A nanobody against the Rho-GAP domain of human T-cell activation Rho GTPase-activating protein

The target domain: QPLSIICGDSDTLPRPIQDILTILCLKGPSTEGIFRRAANEKARKELKEELNSGDAVDLERLPVHLLAVVFKDFLRSIPRKLLSSDLFEEWMGALEMQDEEDRIEALKQVADKLPRPNLLLLKHLVYVLHLISKNSEVNRMDSSNLAICIGPNMLTLENDQSLSFEAQKDLNNKVKTLVEFLIDNCFEIF

The starting nanobody: QWQLVESGGGLVQAGGSLRLSCTASGFDFSDYVMGWYRQTAGNEREWVAAIFSNGNTLYADSVKGRFTISRDNAKNTVYLQMNSLKPEDTAVYYCAAFPRLGSSSGGLLSYWGQGTPVTVSS

Numbering is sequential along each chain and follows no antibody scheme. The site was largely helical. Target Thr22, Leu26, Lys27 and Glu60 met CDR2 and its neighbours on the binder, while CDR3 lay across target Leu21, Cys25, His124 and Tyr127. The structures and binding outcomes here are all predictions, with no experimental data behind them.

The first mutant combined P99V, L101H, G102R and L108V in CDR3. Pro99 had no steady partner, both leucines touched target His124 and Tyr127, and the Gly102 backbone hydrogen-bonded to target Leu13 and His124. With these mutations, predicted affinity fell sharply. No reliable pose emerged, and no single mutation could be blamed.

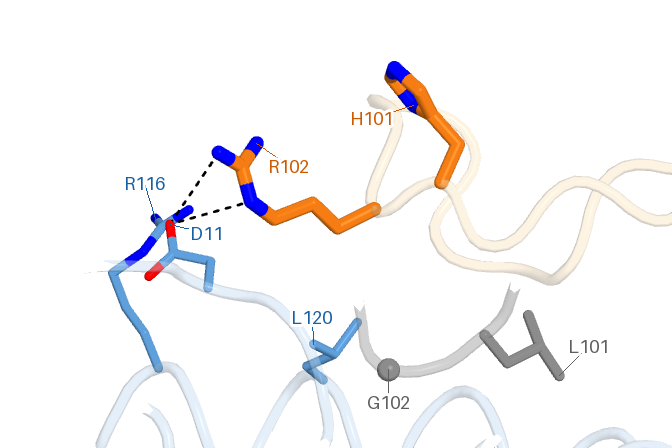
G102R and L101H near target Asp11, Arg116 and Leu120, with the old binder overlaid on the new pose (old side chains gray, new orange, target blue). Throughout, dashed lines are the polar contacts of just the one model drawn; the text counts only contacts that most of the models share.

N56R and L101P replaced a CDR2 asparagine hydrogen-bonded to target Glu60 and the leucine lying on target Leu21, Cys25, His124 and Tyr127. The mutant was predicted to bind about as strongly as the running best and was not kept. Arg56 formed a salt bridge with target Asp19 but approached target Arg15, while binder Gly102 lost its hydrogen bonds. Gains and losses may have cancelled.

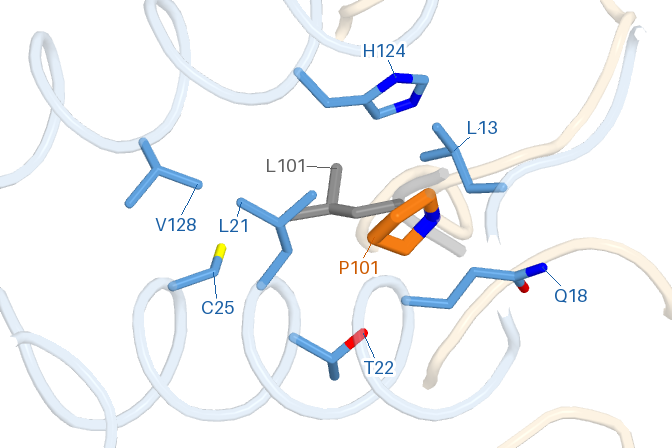
L101P among target Gln18, Leu21, Cys25 and His124.

L58F, F98E, L101P and S104G altered residues that touched, respectively, target Lys27 and Glu60, Leu26, the patch around Leu21, and Asp11. In the prediction, this mutant probably bound about as strongly, and the running best stood. It docked differently, with Phe58 and Pro101 against target Phe165, so it said little about the original site.

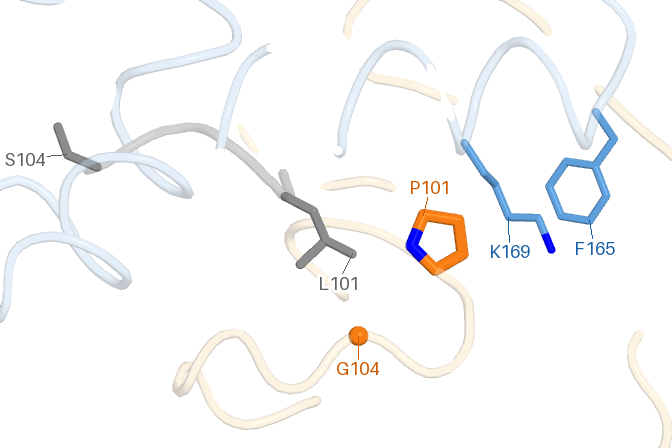
L101P and S104G with target Phe165 and Lys169, the old binder overlaid on the new pose.

L108N changed only the CDR3 leucine resting on target Lys123, His124 and Tyr127. Predicted binding strength shrank greatly, and the pose became uncertain. A small polar amide presumably covered that aromatic surface poorly.

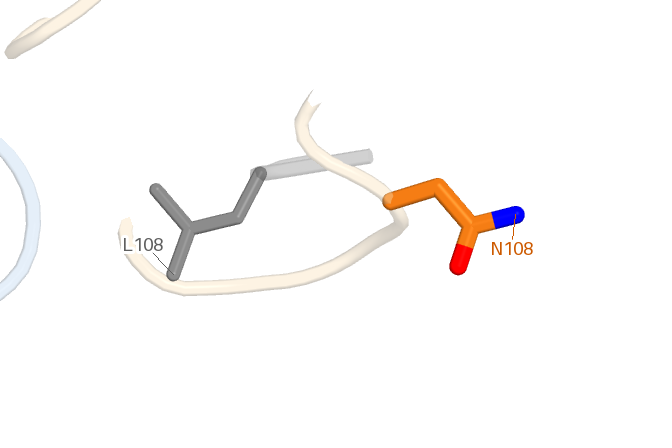
L108N, with the old binder overlaid on the new pose.

R100P removed a CDR3 arginine hydrogen-bonded to target Gln18. Per the model, it probably lowered affinity. Without a dependable pose, the lost bond and a stiffened backbone both remained possible causes.

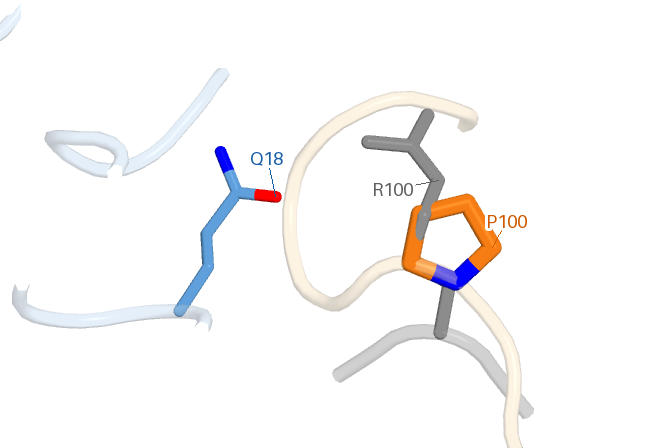
R100P beside target Gln18.

S103A took the hydroxyl off a CDR3 serine that grazed target Asp11, Thr12, Gln18, Leu120 and His124. From what the model said, it likely enhanced binding, and this became the running best. Binder Trp47 gained contact with target Leu26, while binder Ser104 loosened from target Asp11. These shifts did not clearly explain the gain.

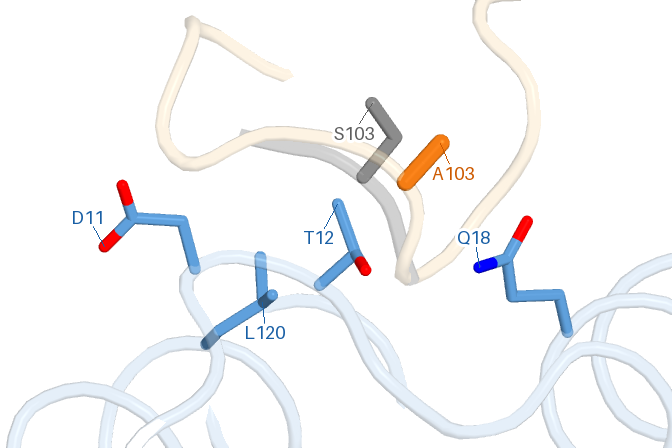
S103A with target Asp11, Thr12, Gln18 and Leu120.

F98H and L108R replaced a CDR3 phenylalanine, now without a steady partner, and the leucine on target His124 and Tyr127. With this pair, computed affinity fell. No convincing pose remained. As with asparagine, a polar residue at 108 may have been unwelcome, though it was not isolated here.

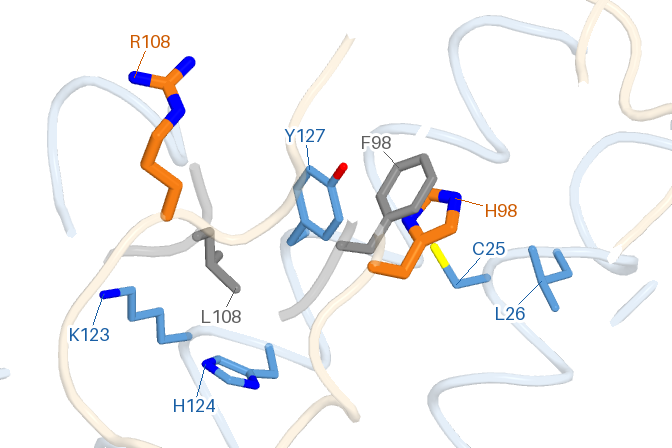
L108R and F98H with target Cys25, Leu26, Lys123, His124 and Tyr127.

N56R, F98H, P99A and S104D came next. Asn56 had held target Glu60, Phe98 and Pro99 had no steady partners, and Ser104 only brushed the target. The mutant was predicted to bind more strongly than the running best and replaced it. Arg56 formed salt bridges with target Asp19 and Glu60, and Asp104 lay near target Arg116, so charge matching plausibly contributed to the joint gain. Binder Leu109 also took over from Leu108 on target His124 and Tyr127.

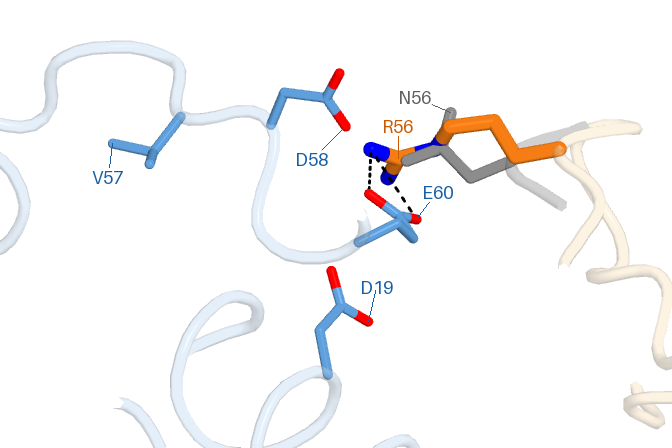
N56R with target Asp19, Val57, Asp58 and Glu60.

A103S restored serine where alanine leaned on target Thr12. This mutant was computed to bind slightly less strongly. That contact survived, but binder Glu44 approached the like-charged target Glu137. The mechanism was unclear, although the preference for alanine matched the earlier result.

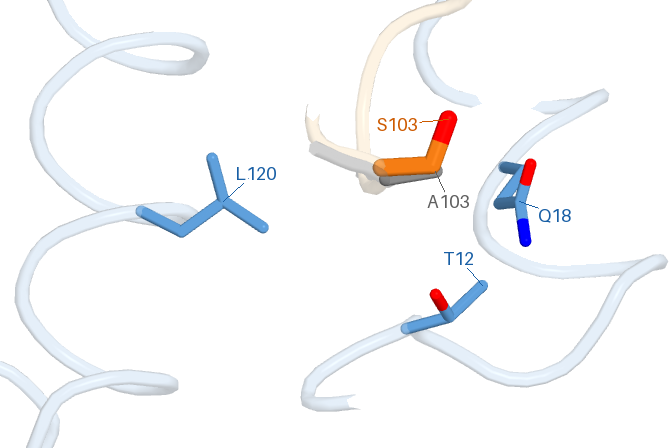
A103S with target Thr12, Gln18 and Leu120.

L101T and G102D changed the leucine on target Leu21, Cys25 and His124 and the glycine bonded to target Leu13 and His124. Modelled binding strength shrank greatly, leaving no trustworthy pose. Threonine offers less nonpolar surface, and aspartate may have crowded a close backbone approach.

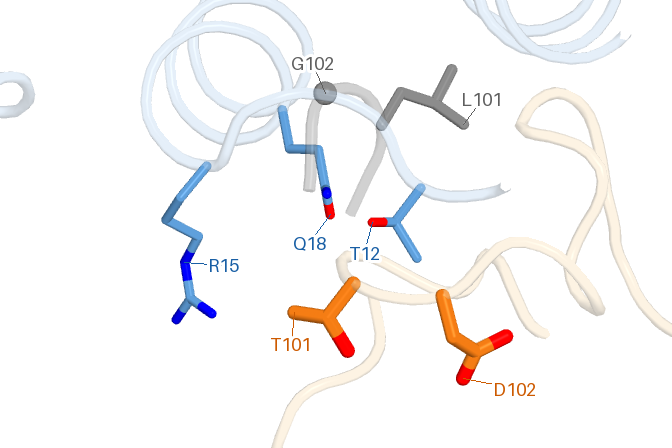
L101T and G102D with target Thr12, Arg15 and Gln18, the old binder overlaid on the new pose.

R56Y, L101M, A103E and L109T replaced the arginine bridging target Asp19 and Glu60, the alanine on target Thr12, and two leucines touching target His124. Per the model, they probably lowered affinity a great deal. The pose was unresolved, but losing both a positive charge and nonpolar cover could have been responsible.

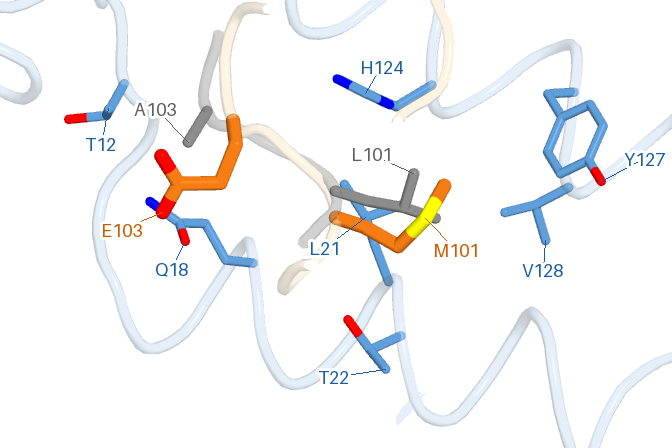
L101M and A103E with target Thr12, Leu21, His124 and Tyr127.

R56N, L58F, R100E and A103R altered both arginines paired with target Asp19, the leucine against target Glu60 and the alanine on target Thr12. The prediction was that they likely diminished binding severely. No pose was secure, perhaps because an acid now faced target Asp19 and both arginine partners were gone.

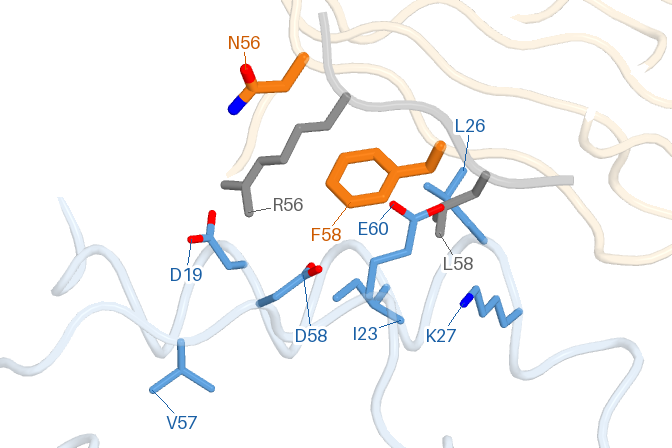
L58F and R56N with target Asp19, Leu26, Lys27 and Glu60.

F52H, L58R, G102L and D104L changed the CDR2 contacts with target Thr22 and Glu60, the hydrogen-bonding glycine, and the aspartate near target Arg116. With these mutations, predicted affinity fell steeply, and the binder could not be placed reliably. Every mutant that gave position 102 a side chain had fared badly, though always alongside other mutations.

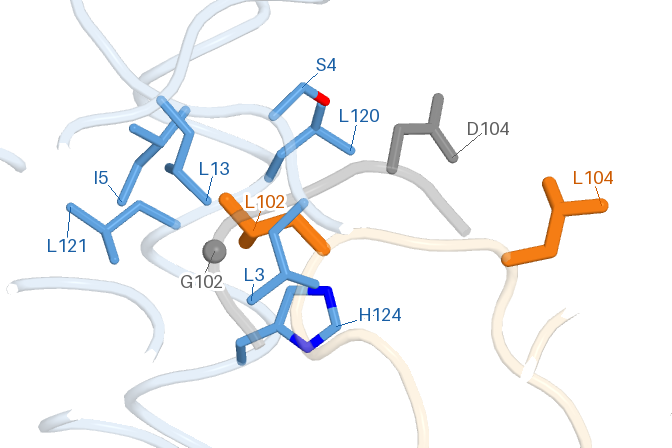
G102L and D104L with target Leu13, Leu120, Leu121 and His124.

L109N replaced the CDR3 leucine now covering target His124 and Tyr127. The mutant was expected to bind less strongly than the running best. Asn109 merely skimmed that tyrosine, again suggesting that these rings favored a nonpolar partner.

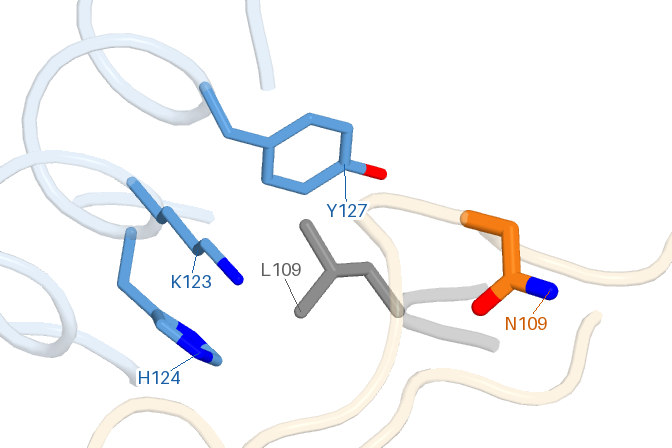
L109N with target Lys123, His124 and Tyr127.

L101P and S110G changed the leucine on target Leu21, Cys25 and His124 and a CDR3 serine hydrogen-bonded to target Tyr127. This mutant was predicted to bind more strongly and became the running best. Pro101 settled against target Gln18, Leu21 and His124. Binder Gly102 lost its previous hydrogen bonds, but binder Val33 reached target Thr22 and framework Glu44 bonded to the backbone of target Glu137. Earlier mutants containing L101P had made no headway, so the gain may have depended on Gly110 or on the accumulated mutations.

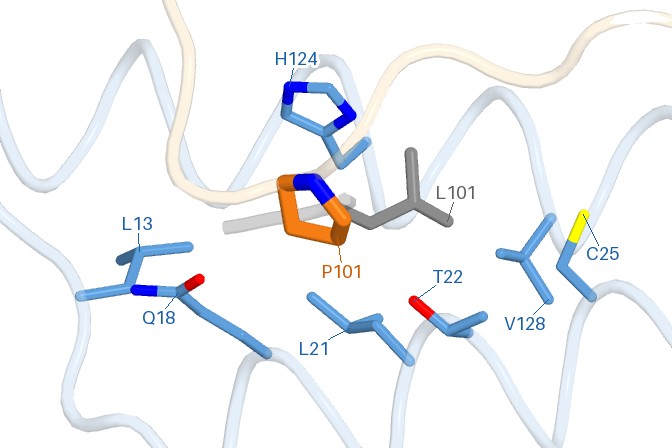
L101P with target Leu13, Gln18, Leu21, Thr22 and His124.

L109Y put an aromatic ring where leucine lay on target Lys123, His124 and Tyr127. Computed binding strength shrank greatly. Tyr109 kept those partners and CDR3 gained backbone bonds to target His124, but binder Glu44 lost its hold on target Asn135 and Glu137. The bulkier ring may have tilted the binder.

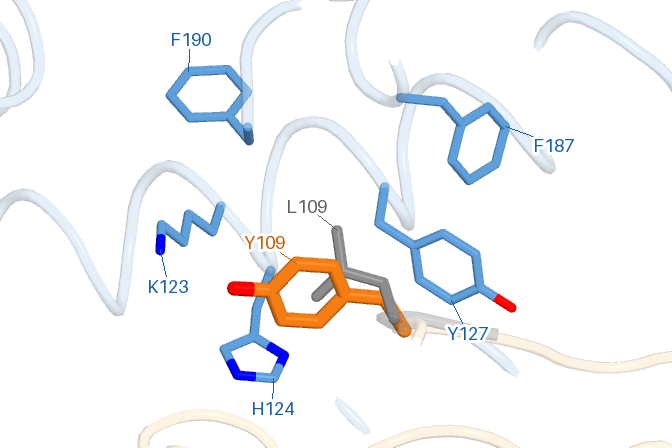
L109Y with target Lys123, His124, Tyr127, Phe187 and Phe190.

The overall best carried N56R, F98H, P99A, L101P, S103A, S104D and S110G. It was predicted to bind far better than the start, with moderate confidence in the modelled interface.

Its sequence: QWQLVESGGGLVQAGGSLRLSCTASGFDFSDYVMGWYRQTAGNEREWVAAIFSNGRTLYADSVKGRFTISRDNAKNTVYLQMNSLKPEDTAVYYCAAHARPGADSGGLLGYWGQGTPVTVSS

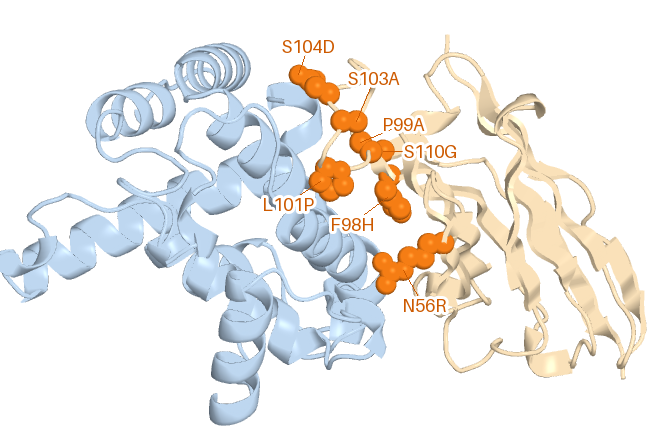
The final complex, target pale blue and binder pale orange, with side chains that differ from the start as orange spheres.

The predictions favored a leucine on target Lys123, His124 and Tyr127, finally supplied by binder position 109, with binder His98 also engaging that tyrosine. They favored a compact CDR3 stretch of Pro101, Gly102 and Ala103 near target Gln18, though only the alanine was tested alone. Binder Val33, Trp47, Ala50 and Phe52 gave nonpolar cover to target Thr22, Leu26 and Lys27. At the edges, binder Arg56 paired with target Glu60, binder Asp104 paired with target Arg116 and Lys123, and binder Glu44 held the backbone of target Glu137 and Val138. The predictions disfavored a polar or bulkier replacement for the leucine on target Tyr127, proline at binder position 100 and, less certainly, any side chain at 102 or the loss of positive charge facing target Asp19 and Glu60.